Q: The target is a nucleotidyltransferase domain-containing protein from Thalassospira: MDEEFDLELSSEEIENFDWSNVDWDIPLRGIPSEIQTDSIRAWAESEINIKAVYIYGSRLFQTHREQSDLDIAVMLDVAHEYAYPDFLLSRKAWSAQLNKLTKHKVHLQLAHPAASPEVWSYLLRGAGLAYQK

The starting design is an 88-residue minibinder: MKGLSEEQKELLFQRFKLKTILDASLKLIAYLDSEDGKKGIISDKTIENFLEDVEEIFKNEKFDPKLDELKKEAKRASKELKKKLKKR

Predicted structure:
Amino acid sequence: MDEEFDLELSSEEIENFDWSNVDWDIPLRGIPSEIQTDSIRAWAESEINIKAVYIYGSRLFQTHREQSDLDIAVMLDVAHEYAYPDFLLSRKAWSAQLNKLTKHKVHLQLAHPAASPEVWSYLLRGAGLAYQK
Amino acid sequence: MKGLSEEQKELLFQRFKLKTILDASLKLIAYLDSEDGKKGIISDKTIENFLEDVEEIFKNEKFDPKLDELKKEAKRASKELKKKLKKR
């Protein structure tokens, strides 16, 4: 039986993934003043595992509709293999907290190049840095 | 991602996501049987929220057919976690 795979990553290969080749330089731009970042920053500071919080999407670029979500991506200060499950464990509670702290419906996502590559590609087009640990 | 095409990178990232869901589900199953699980260190609501997001991922996201077995394993683990949580 041929057990070889063209491209299959074992758990060891995932753990040994060379993250140094990832483009971590997210282009930053100013956050529009109508987005209240002080409460987002205070919230992020109260969490030990948040490394950064990014604003992105239509409200950052001011192409939004009145009903548009506020797109927020959090980067976690945890080992890469824990980032996605730790985010999923926290996501709904964090969304509810951020909804109360902002005047918007928050669409909360993970800022991680492997677990959230679509979100990562949006951040690479430009993001507002609301918090950095 | 030296020498990898965009298709290969997408496959690697999809596998990474499925594997982390599987591993987290298995760890939470073991947690529920542990002394910390009996103490409720992680609330049942927190685990329910995790499971709802996992269900949404499997409902809305498309995974490469090469990952079908891993996807089935992750689904089975999350369903077992849900069943175990309901029995508490």

Where do they meet?

A: Binder helix 1 lies against the target's Leu7 to Trp19 stretch, His80 to Pro85, and the loop around Ala114. Binder helix 3 meets the target's Tyr84 to Lys92. All structures and outcomes here come from computation, not experiment. Each binder mutant is compared with the baseline, the best design so far.

Q: What do lysine 17 to arginine and phenylalanine 50 to leucine do to target engagement?

A: Probably weaken it greatly. In the baseline, Lys17 rests on the target's Tyr84 and hydrogen-bonds to its Ala115 backbone, while Phe50 covers its Pro85, Leu88 and Leu89. The mutant has no reliable placement, and either substitution could be responsible.

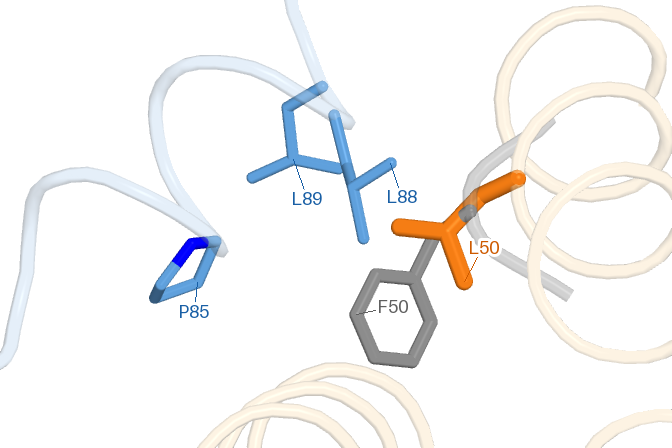
Phenylalanine 50 to leucine beside Pro85, Leu88 and Leu89, with the old side chain gray, the new one orange and target residues blue. Dashes in these pictures mark polar contacts in a single prediction; some don't hold up in repeat predictions, and the text doesn't count them.

Q: Where does the mutant with asparagine 49 to glutamate and leucine 67 to lysine stand?

A: Far behind the baseline in predicted binding. Asn49 touches the target's Lys92, and loop residue Leu67 has no steady partner. Glutamate might seem to suit a nearby lysine, but the binder's position becomes uncertain, and the contacts don't explain why.

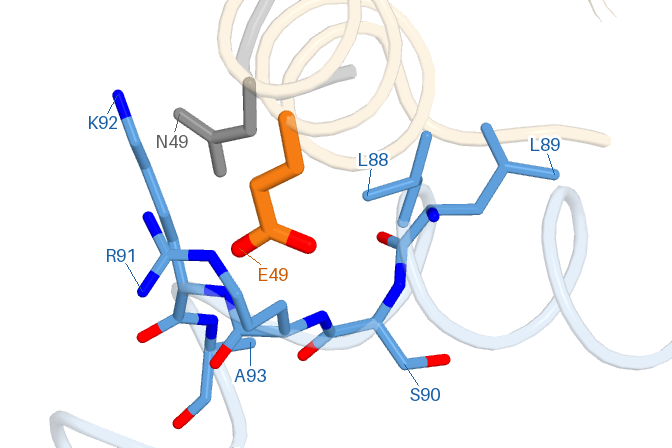
Asparagine 49 to glutamate, overlaid on the baseline pose near target Arg91 and Lys92.

Q: Do phenylalanine 16 to leucine and leucine 67 to glutamine help or harm?

A: They harm predicted binding badly, leaving no dependable pose. Phe16 sits among the target's Ile14, Trp19, His80, Glu81, His112 and Ala114. Leucine may fill that pocket poorly, though the loop substitution could also contribute.

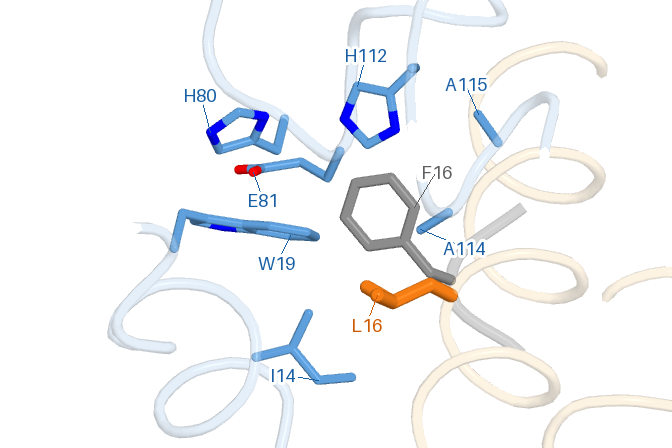
Phenylalanine 16 to leucine among target Ile14, Trp19, His80 and His112.

Q: Would arginine 15 to methionine with leucine 28 to histidine be preferred?

A: No, the baseline is expected to bind far better. Arg15 lies along the target's Glu8 and Leu9, hydrogen-bonding to the latter's backbone, while Leu28 grazes its Leu89. Methionine cannot donate that side-chain bond, which may be part of why the mutant finds no clear placement.

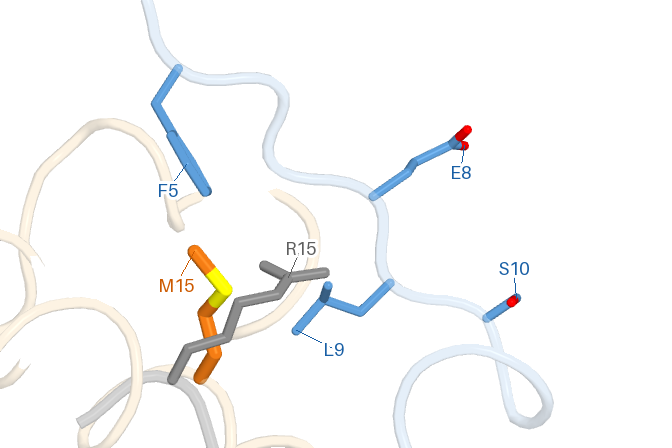
Arginine 15 to methionine near target Glu8 and Leu9.

Q: Is binding better or worse after phenylalanine 16 to isoleucine alone?

A: Much worse, in the prediction. This single substitution in helix 1 leaves the complex uncertain. A branched aliphatic chain apparently cannot replace the flat ring against the target's Trp19 and His80.

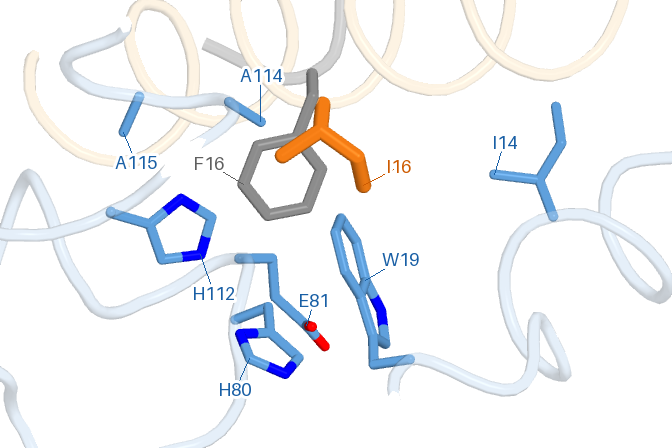
Phenylalanine 16 to isoleucine among target Ile14, Trp19, His80 and His112.

Q: What follows from lysine 2 to histidine with phenylalanine 16 to arginine?

A: Probably far weaker engagement, with no trustworthy pose. Lys2, in the opening loop, touches the target's Asn21. Arginine at 16 removes the ring and brings charge to a largely nonpolar pocket, a plausible but unisolated cause.

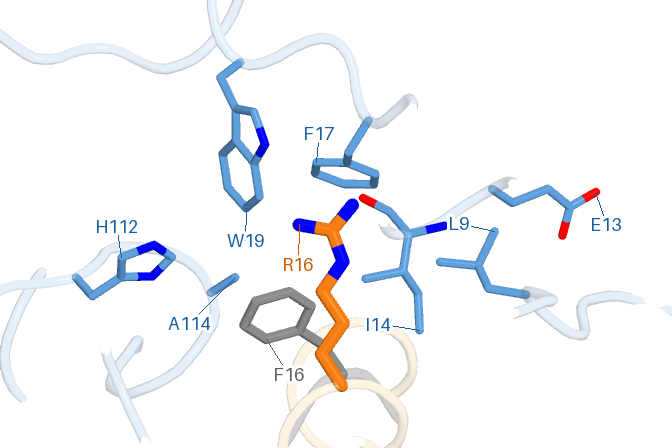
Phenylalanine 16 to arginine, overlaid on the baseline pose near target Ile14, Phe17 and Trp19.

Q: How does lysine 2 to asparagine with phenylalanine 13 to isoleucine compare?

A: Its predicted binding falls far behind. Phe13, in helix 1, lies against the target's Phe17 and Ala114, and isoleucine may cover them less well. Without a reliable pose, and with position 2 also changed, that is only an inference.

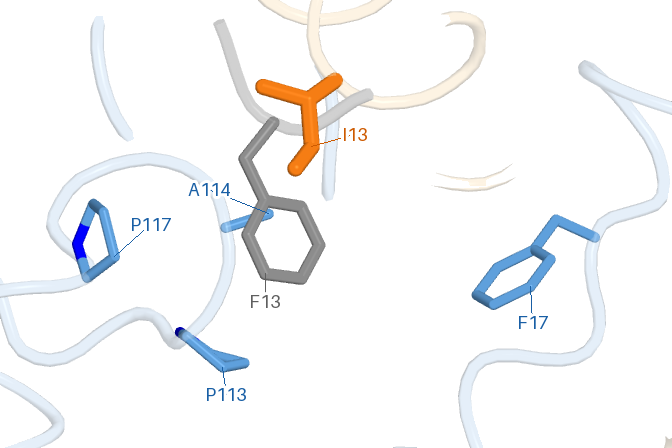
Phenylalanine 13 to isoleucine near target Phe17, Ala114 and Pro117.

Q: Do lysine 2 to arginine and lysine 66 to tyrosine help or harm?

A: They are predicted to harm greatly. Both are loop positions, Lys2 meeting the target's Asn21 and Lys66 just brushing its Asp6. Such light contacts don't explain why the binder's placement becomes uncertain.

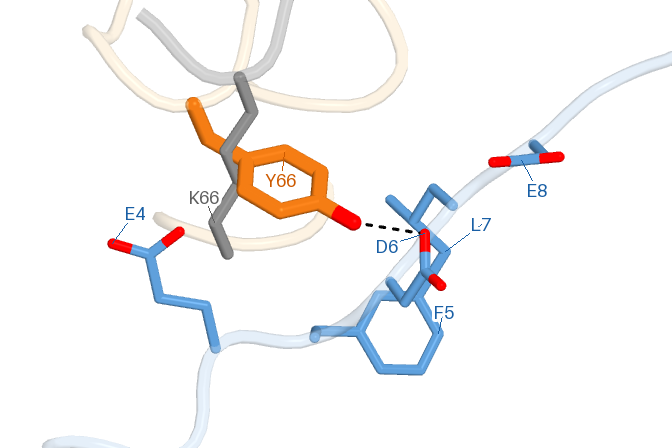
Lysine 66 to tyrosine near target Asp6 and Leu7.

Q: Would phenylalanine 50 to asparagine with aspartate 53 to serine be preferred?

A: No, the baseline has much stronger predicted binding, and the mutant lacks a credible pose. Helix 3 gives up both its ring on the target's Pro85, Leu88 and Leu89 and Asp53's salt bridge to the target's Arg91. Small, neutral polar residues probably replace neither.

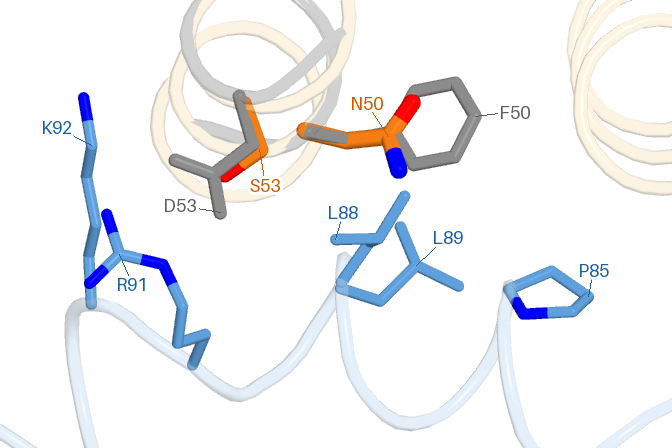
Phenylalanine 50 to asparagine and aspartate 53 to serine, overlaid on the baseline pose near target Leu88, Leu89 and Arg91.

Q: Better or worse after leucine 11 to phenylalanine and phenylalanine 13 to valine?

A: Far worse, as modelled, with no settled placement. Leu11 rests on the target's Leu7, where a ring might crowd, and valine may be too short to span the target's Phe17 and Ala114. Their effects cannot be separated.

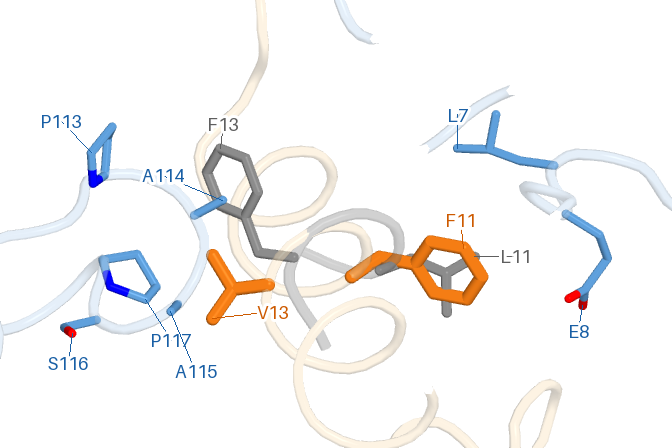
Leucine 11 to phenylalanine and phenylalanine 13 to valine, overlaid on the baseline pose near target Leu7 and Ala114.

Q: What do glutamate 6 to lysine and phenylalanine 13 to tyrosine do?

A: Probably strengthen engagement greatly, and both enter the baseline. Position 6 has no steady target contact either way, and Tyr13 keeps the ring against the target's Phe17 and Ala114. Binder Lys17 gains packing on target Ala115, while Met1, Leu11 and Phe16 lose the target's Phe17, Leu7 and His112, respectively. These shifts hardly explain the gain, and neither substitution can be credited alone.

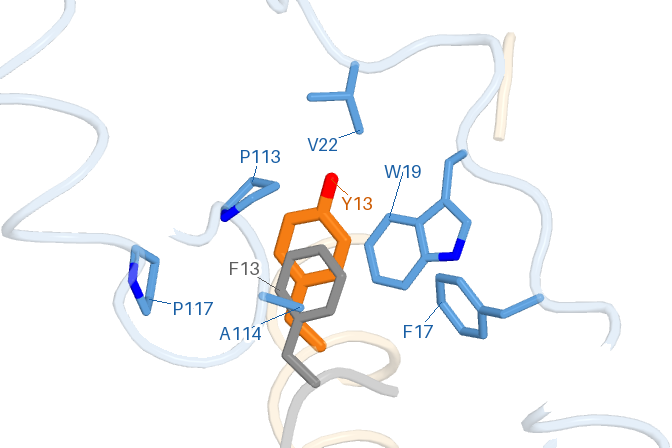
Phenylalanine 13 to tyrosine near target Phe17, Ala114 and Pro117.

Q: Where does lysine 27 to aspartate stand?

A: Behind the new baseline in predicted binding. Lys27, in helix 1, skims the target's Tyr82, whereas aspartate has no steady partner. Binder Phe16 also trades the target's Glu81 for His112 and Ala114. Negative charge may be unwelcome facing this acid-rich target.

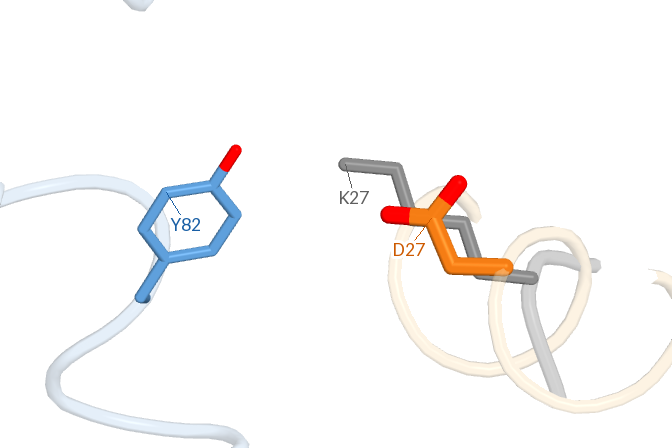
Lysine 27 to aspartate near target Tyr82.

Q: Does phenylalanine 16 to tyrosine help or harm?

A: It helps predicted binding and joins the baseline. The ring keeps the target's Trp19 and His80, exchanges its Ile14, Phe17 and Glu81 for Tyr84, His112, Ala114 and Ala115, and hydrogen-bonds to the His80 backbone. The hydroxyl plausibly anchors the ring. Binder Tyr13 and Lys66 also reach the target's Pro117 and Leu7, respectively, although Lys17 loses its hydrogen bond to target Ala115.

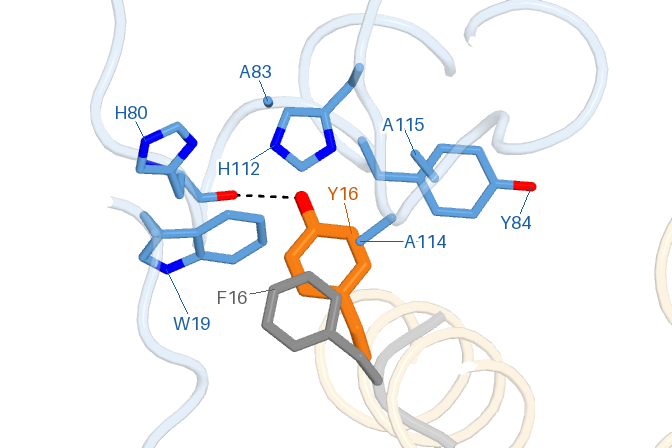
Phenylalanine 16 to tyrosine among target Trp19, His80, Tyr84 and His112.

Q: Would leucine 4 to tyrosine be preferred?

A: No, the baseline is expected to bind far better. Loop residue Leu4 grazes the target's Leu9, whereas tyrosine presses on its Phe17. The binder shifts, with Tyr13 losing the target's Pro117 and Asp53 its packing on target Arg91. The new contact may displace a better arrangement.

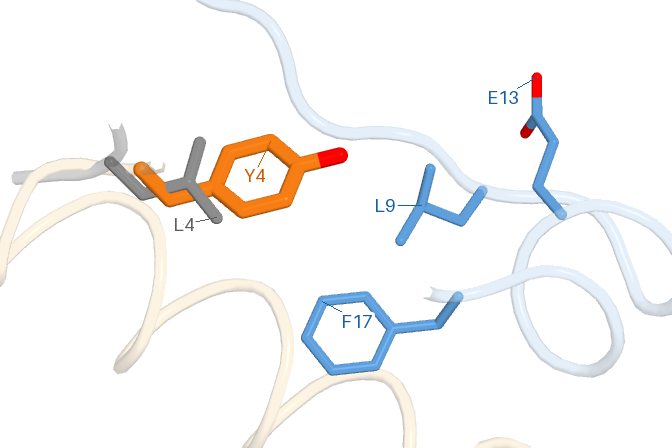
Leucine 4 to tyrosine near target Leu9 and Phe17.

Q: Better or worse after methionine 1 to leucine?

A: Neither; predicted binding is similar, so methionine stays. Met1 lies on the target's Phe17, while leucine only brushes its Asn21. Binder Asp53 again loses packing on target Arg91, suggesting that neither contact is decisive.

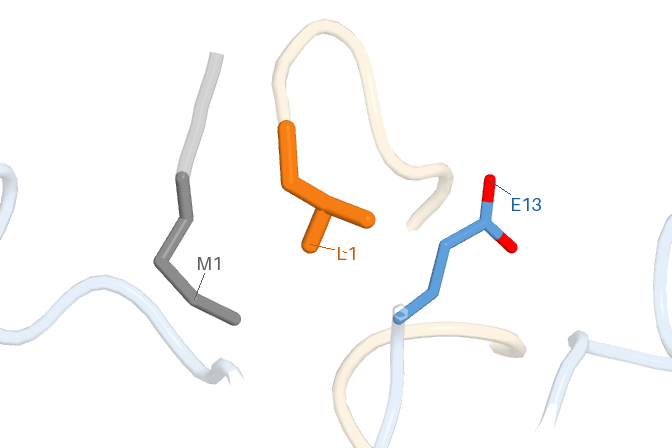
Methionine 1 to leucine near target Glu13, with the baseline overlaid on the mutant's pose.

Q: What follows from leucine 4 to isoleucine with glutamine 8 to histidine?

A: Probably far weaker engagement. Ile4 meets the target's Phe17, as Tyr4 does. Gln8 rests on the target's Leu9, but histidine only skims its Phe5 and Leu9, and Asp53's packing on target Arg91 disappears. Either substitution might unsettle the start of helix 1.

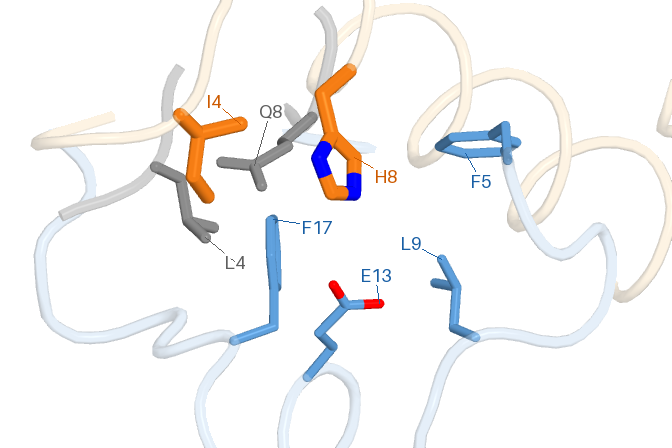
Leucine 4 to isoleucine and glutamine 8 to histidine near target Phe5, Leu9 and Phe17.

Q: Which design comes out best?

A: The one combining glutamate 6 to lysine, phenylalanine 13 to tyrosine and phenylalanine 16 to tyrosine: MKGLSKEQKELLYQRYKLKTILDASLKLIAYLDSEDGKKGIISDKTIENFLEDVEEIFKNEKFDPKLDELKKEAKRASKELKKKLKKR

Its interface is confidently modelled, and its predicted binding far exceeds the starting design's.

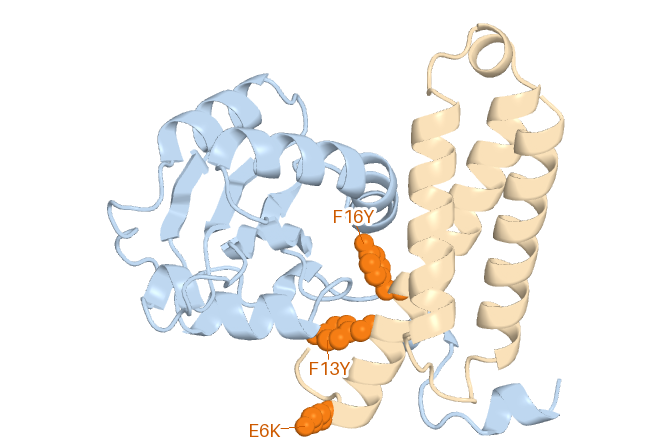
The final complex, target pale blue and binder pale orange, with side chains that differ from the start as orange spheres.

Q: What does this target want from a binder?

A: The predictions favor an aromatic residue at binder position 16, best a tyrosine that bonds to the target's His80 backbone. They also favor a ring at 13 beside the target's Ala114 and Pro117, though that evidence comes from paired substitutions.

The best design keeps Leu12 on the target's Leu9, Ile14 and Phe17, Lys17 and Ile21 on its Tyr84, and Phe50 on its Pro85, Leu88 and Leu89. Binder Arg15, Glu52 and Asp53 form salt bridges with target Glu15, Lys92 and Arg91, respectively. None of these binder positions is tested alone.

The predictions disfavor aliphatic residues at 16, aspartate at 27 and tyrosine at 4, and less certainly, aliphatic residues at 13 or loss of the ring at 50.